Fitting a minibinder around an exposed proline

A proline, set in a loop just after a pair of tyrosines, marked the site on this target, an NTP pyrophosphohydrolase from Lactobacillaceae. The binder was a helical protein of 67 residues. Nothing was tested at the bench: all structures and effects on binding were computed.

Target sequence: MTQDYIKTLRKKVGHEPIILNFSGGILTNNQNEILLQKRSDFNAWGLPGGALEFGESAQEACVREFLEETGLKVRTKSLLGLSTNFIQYYPNQDVAQAVTIEFIVELVEKTSKEVSSETFDLKYFSKDKLPKIFNKQHQLFIDHYFNGDYPFID

Starting binder: MTVREKLERAIAIYRRKHRAALRAGSPALLEEAKEWFFDALMSFEPEDYELAIELIGEDAYKEAMGL

A model of the two together, with the target as the first chain:
């Protein structure tokens, strides 16, 4: 998530409910395991991704955030889905409706780029070994992927 | 672990990070401690934030969250 856009907006609107757009992707390995990033020490994992910058397409944001968060260069292969009505309540009283666009992505190349300060651990998980997912929106995307129910809008 | 026990552990870690940042006189480490605590709370449900406030204290919570 870029700090400048959301921080600037919050300085202007405070804690008022806002609508934010996010993008990310599901990358699989040869065993159809999905790549997740660890969000906290309390076993919260999520799909790589983040907020759109002004002027970005969803595909551009997905590729940029994936590289920043994981060090992996990907391209979007197809649309997984959209989730448009999820409301996130934050510990600091912020409230945002997250309009999230997720893609199925494929690896272009691996880089040695350092992982961003927002992401520390990366691991592939099989369907049967999924960890706790940090919110219901990301869980929805993961469920649709493994059920073969895509593209979807929910 | 119960939600209360998980919150108590997260708060204890935050307090250690916060004290270390103050001893070092480091604004950057203090912000890192607050960001760590924010991220830890994101693994809890919003309904649990009320318990977090009760456990850490309202003034400390406001400081940590920038309220």
């Amino acid at each position: 998530m870029t700090q400048d856009y959301i921080k600037t907006l919050r300085k202007k609107v405070g804690h008022e409910p806002i609508i934010l757009n996010f993008s990310g992707g599901i990358l699989t390995n040869n065993q159809n395991e999905i790549l997740l990033q660890k969000r906290s020490d309390f076993n919260a994992w999520g799909l790589p991704g983040g907020a759109l910058e002004f002027g970005e397409s969803a595909q551009e944001a997905c590729v940029r955030e994936f590289l920043e968060e994981t060090g992996l260069k990907v391209r979007t292969k197809s649309l997984l889905g959209l989730s448009t009505n999820f409301i996130q309540y934050y510990p600091n009283q912020d409230v945002a409706q997250a309009v999230t666009i997720e893609f199925i992505v494929e690896l272009v190349e691996k880089t040695s780029k350092e992982v961003s300060s927002e992401t520390f651990d990366l691991k592939y998980f099989s369907k049967d070994k999924l960890p706790k997912i940090f919110n219901k929106q990301h869980q929805l995307f993961i469920d649709h992927y493994f059920n073969g129910d895509y593209p979807f809008i929910d | 672990m119960t939600v209360r026990e998980k919150l108590e552990r997260a708060i204890a870690i935050y307090r250690r990070k916060h004290r270390a940042a103050l001893r070092a006189g480091s604004p950057a480490l203090l912000e890192e401690a607050k960001e760590w605590f924010f991220d830890a709370l994101m693994s809890f449900e919003p309904e649990d934030y009320e318990l977090a406030i009760e456990l850490i204290g309202e003034d400390a919570y406001k400081e940590a969250m920038g309220l």

The proline was target P91. At the start, binder F38, L41, M42, Y49, Y61 and M65 surrounded it, some also reaching its neighbours Y90 and N92. At a second patch, binder K6, A10 and A40 rested against target F42. Each variant was compared with the reference, the best design up to that point.

Y49W/E54R was predicted to bind better and became the reference. In helix 3, Y49 had hydrogen-bonded to the backbone of target Y89 and lain against Y90 and P91. Tryptophan gave up that bond but covered all three residues, so its broader ring may have been the advantage. Position 54 made no lasting contact, though its contribution was not tested separately.

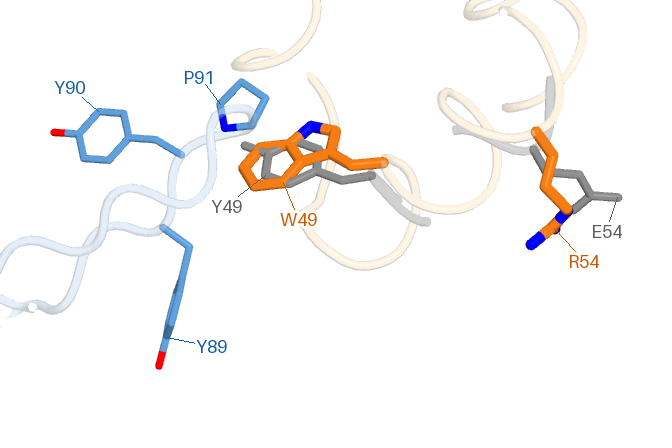
Y49W/E54R near target Y89, Y90 and P91, with old side chains gray, new ones orange and target residues blue. Dashes in these pictures mark polar contacts in a single prediction; only those that persist from model to model count as bonds in the text.

A10S/F44L/Y61K/M65F came out far behind in the prediction, with no reliable binding arrangement. Both patches had been altered: binder A10 and F44 had touched target F42, while in helix 4, Y61 had hydrogen-bonded to the backbone of target P91 and M65 had lain against P91 and N92.

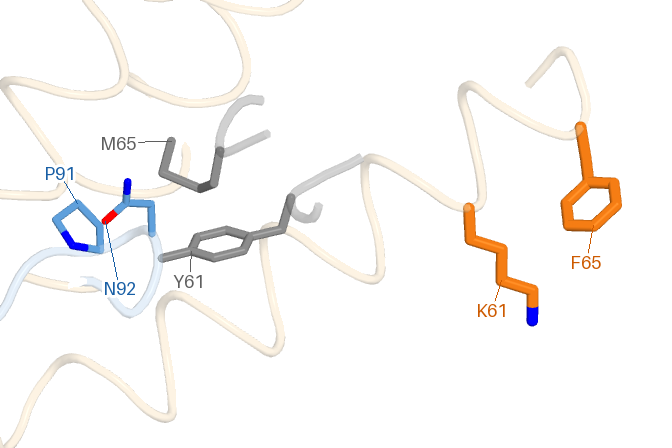
M65F and Y61K, overlaid on the reference pose, with target P91 and N92.

D39L/L41Y/W49E/M65I was predicted to bind much worse and could not be placed with confidence. Binder L41, W49 and M65 had all touched target P91. Exchanging the tryptophan for a charged glutamate plausibly removed valuable nonpolar cover.

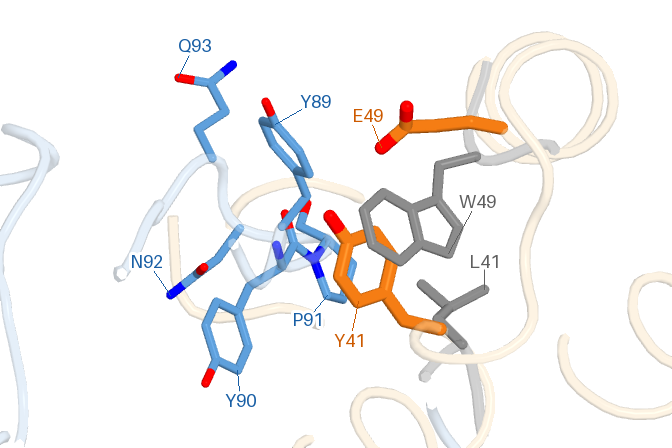
W49E and L41Y, overlaid on the reference pose, with target Y89 through Q93.

With A10K/F38L/L41N/F44Y, predicted binding fell sharply and the placement was uncertain. In helix 2, F38 had spanned target Y90, P91 and N92, with L41 also against the proline. The variant offered a smaller and a more polar side chain there, while also altering two residues facing target F42.

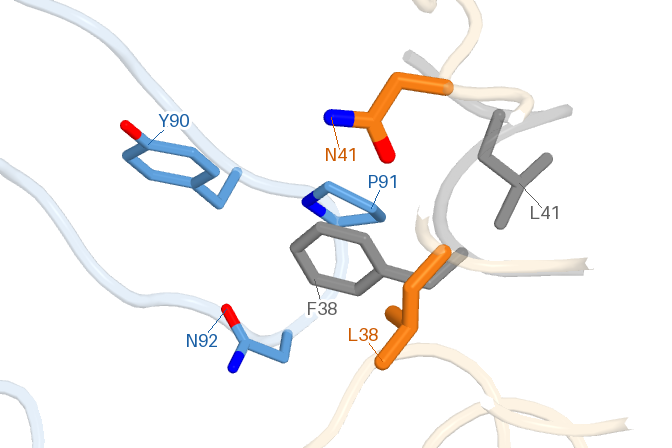
F38L and L41N, overlaid on the reference pose, with target Y90, P91 and N92.

D39F/F44V/P46V/Y61T also finished far behind in the prediction, without a dependable pose. Binder D39 and P46 had only grazed the target. Likelier costs were the shortening of binder F44, beside target F42, and of Y61, since threonine would hardly reach the P91 backbone.

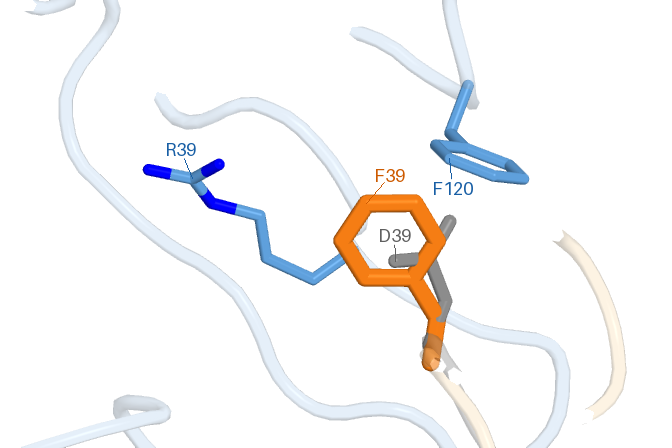
D39F, overlaid on the reference pose, with target R39 and F120.

F38W/F44L/P46F/M65K was predicted to bind far worse, and no convincing complex formed. Tryptophan kept binder position 38 aromatic but added bulk, and lysine brought a charge to where M65 had met target P91 and N92. No single cause could be assigned.

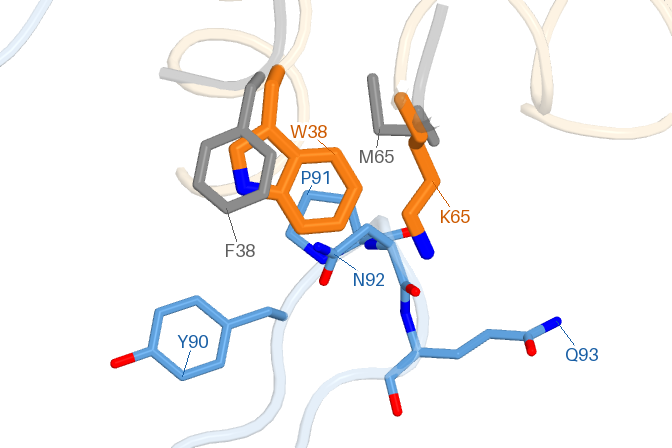
F38W and M65K, overlaid on the reference pose, with target Y90 through Q93.

The prediction put D39H/M42L/W49F/M65S far behind. Binder H39, L42 and S65 met the same target residues as their predecessors, but F49 no longer reached target Y89, and binder L67 lost target H15. Smaller side chains may have covered the site less completely, although these modest changes did not fully explain the drop.

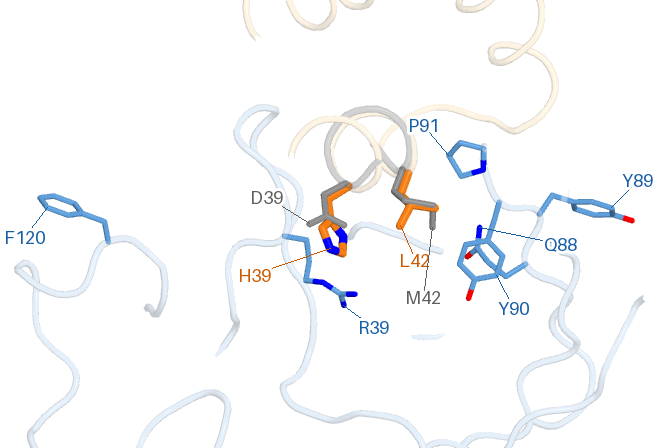
M42L and D39H with target R39, Q88 through P91, and F120.

K6Y/M42Q was predicted to bind worse. In helix 1, tyrosine settled against target F42, which K6 had only brushed in the reference. Binder Q42 still touched target Y90 and P91, but its polar amide probably suited those rings less well than methionine had.

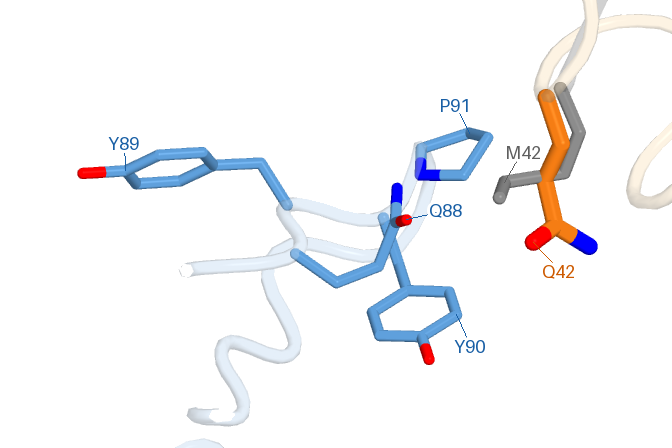
M42Q with target Q88, Y89, Y90 and P91.

K6L/S43V/W49Q/L67Y came out far behind in the prediction and lacked a trustworthy pose. Valine could not supply the hydroxyl of binder S43, which had hydrogen-bonded to target S40, and glutamine lacked the ring that W49 had laid across target Y89 to P91. Either loss could have contributed.

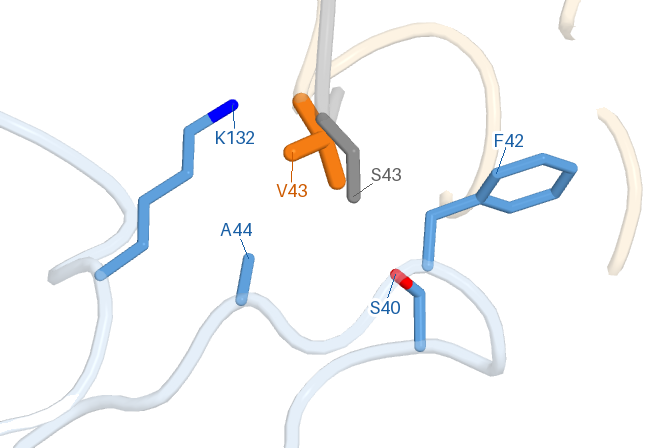
S43V, overlaid on the reference pose, with target S40, F42, A44 and K132.

For Y61V/M65H, predicted binding was much worse and the binder's position unresolved. Valine had no hydroxyl to offer the target P91 backbone, and histidine was more polar than the methionine beside P91 and N92. With both substitutions in helix 4, the result suggested that this helix helped to seat the binder.

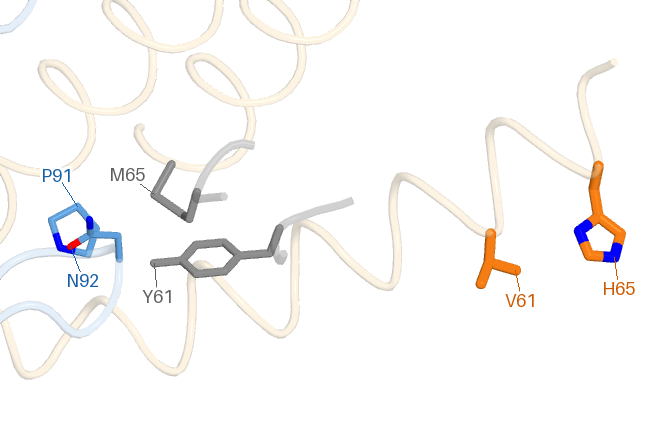
M65H and Y61V, overlaid on the reference pose, with target P91 and N92.

F38S/S43Y fell far behind in the prediction. Binder Y43 lay against target F42, A44 and F134, but the hydrogen bond to S40 was gone. Binder S38 scarcely reached target P91, and L67 lost target N92. The added contacts apparently could not offset these losses.

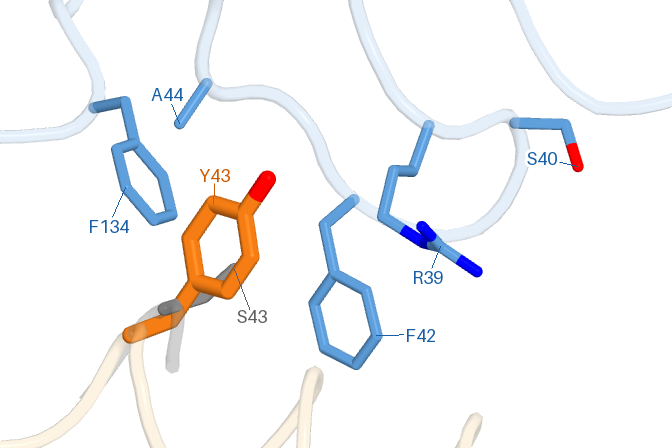
S43Y with target R39, S40, F42, A44 and F134.

K6H/A10G/A40P/L67Y was predicted to bind much worse. Binder positions 6 and 10 left target F42, Y67 missed the target H15 that leucine had touched, and binder S43 lost its bond to target S40, although binder R9 gained a salt bridge to target D41. Glycine and proline both tend to destabilize helices and may have unsettled helices 1 and 2.

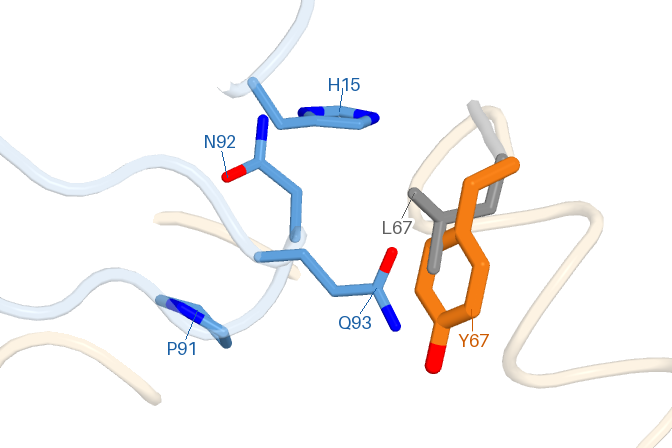
L67Y with target H15, P91, N92 and Q93.

S26D/F38N came out far behind in the prediction. Binder position 26, in a loop, had no lasting target contact before or after, which pointed to position 38. Asparagine lost target Y90 and only skimmed P91 and N92, and binder L67 slipped off N92. A small polar group seemed a poor replacement for the phenyl ring.

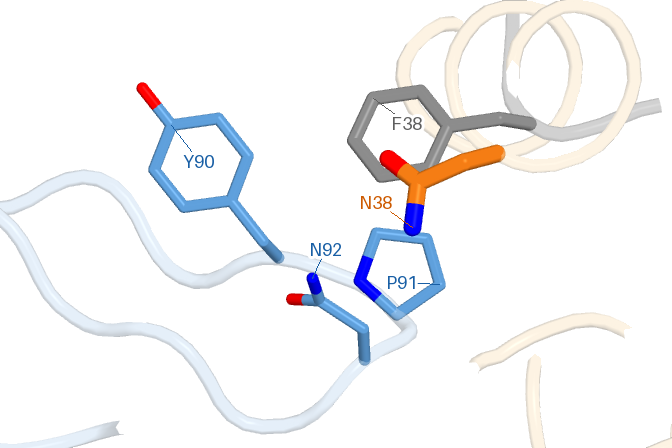
F38N with target Y90, P91 and N92.

F38V/L41I was predicted to bind far worse. Both nonpolar replacements touched target P91, but valine reached neither Y90 nor N92. Binder M42 gained target F134, while S43 lost its bond to target S40. Hydrophobicity alone was apparently not enough, and branching close to the backbone may also have strained helix 2.

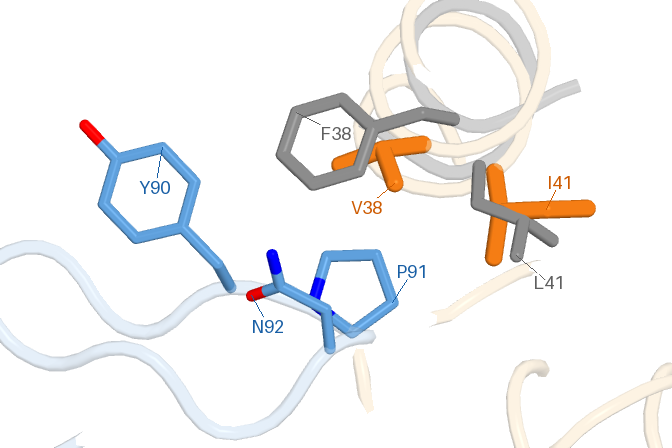
F38V and L41I with target Y90, P91 and N92.

F38V/L41F likewise trailed far behind in the prediction, this time with no secure placement. Both original residues had rested on target P91, and a ring at binder position 41 evidently could not stand in for the one removed from 38.

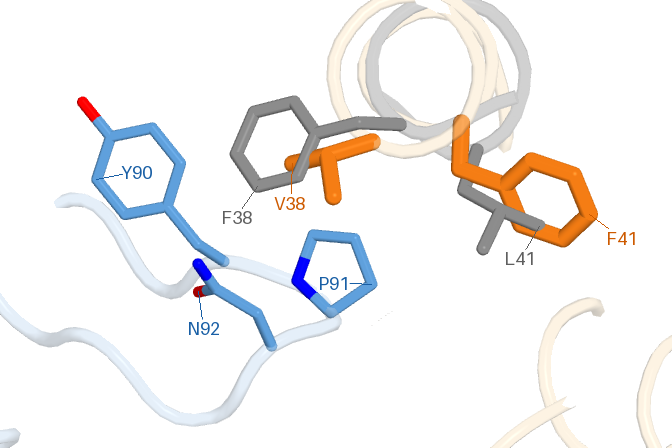
F38V and L41F, overlaid on the reference pose, with target Y90, P91 and N92.

A24S/W36Y/D39N/G66D came out ahead in the prediction and became the reference. In helix 2, W36 had hydrogen-bonded to target D41 and touched F42; tyrosine kept a hydrogen bond to D41 and lay against that residue instead. Binder N39 still grazed target R39 and S40, and now also E118, whose negative charge might tolerate a neutral amide better than aspartate. Positions 24 and 66 made no lasting contact, and no substitution could be credited individually.

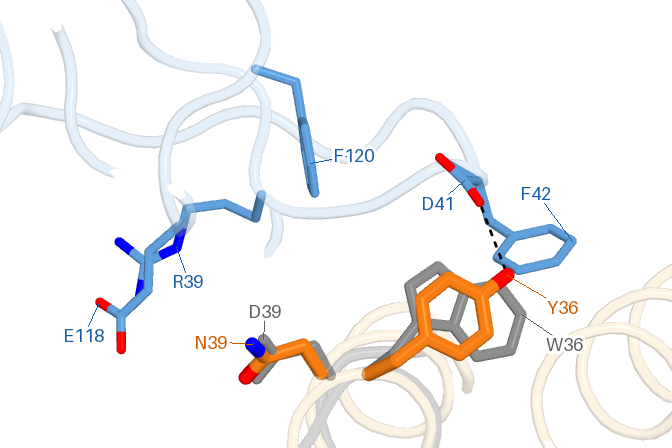
W36Y and D39N with target R39, D41, F42, E118 and F120.

Y36R/A40V/S43Y/Y61R was predicted to bind far worse than that reference and had no credible pose. It replaced the binder side chains that had hydrogen-bonded to target D41, S40 and the P91 backbone, and enlarged the alanine against target F42. Any attraction between the new R36 and target D41 apparently did not compensate.

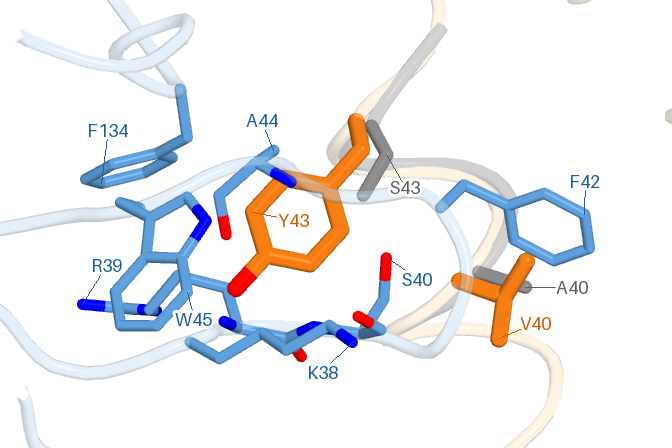
S43Y and A40V, overlaid on the reference pose, with target K38, R39, S40, F42, A44, W45 and F134.

The best design overall carried Y49W/E54R and A24S/W36Y/D39N/G66D. It was predicted to bind far better than the starting binder, with a confidently modelled interface.

Final binder: MTVREKLERAIAIYRRKHRAALRSGSPALLEEAKEYFFNALMSFEPEDWELAIRLIGEDAYKEAMDL

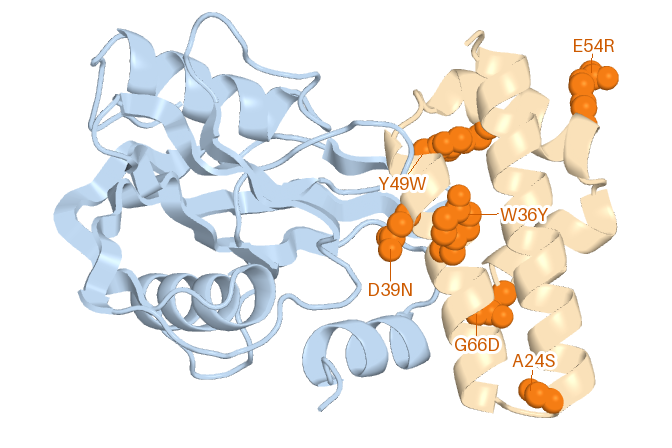
The final complex, with the target pale blue, the binder pale orange and side chains that differ from the start as orange spheres.

Above all, the predictions favored a close, largely nonpolar collar around target Y89 to N92: binder F38 and W49 as broad rings, L41, M42 and M65 as hydrophobic support, Y61 bonding to the P91 backbone, and L67 reaching target H15, N92 and Q93. Around target F42, they favored keeping small alanines at binder positions 10 and 40 and a phenyl ring at 44. Nearby, binder Y36 hydrogen-bonded to target D41, and S43 to target S40 and, through a backbone bond, K132. Binder E35 remained close to the like charge of target E118, an untested feature.

The predictions disfavored shrinking the collar's rings, making its nonpolar members polar or charged, removing the hydroxyls at binder positions 43 and 61 or shifting them with longer side chains, and placing glycine or proline in the contacting helices. Because every variant combined substitutions, these preferences were firmer for groups of positions than for any one residue.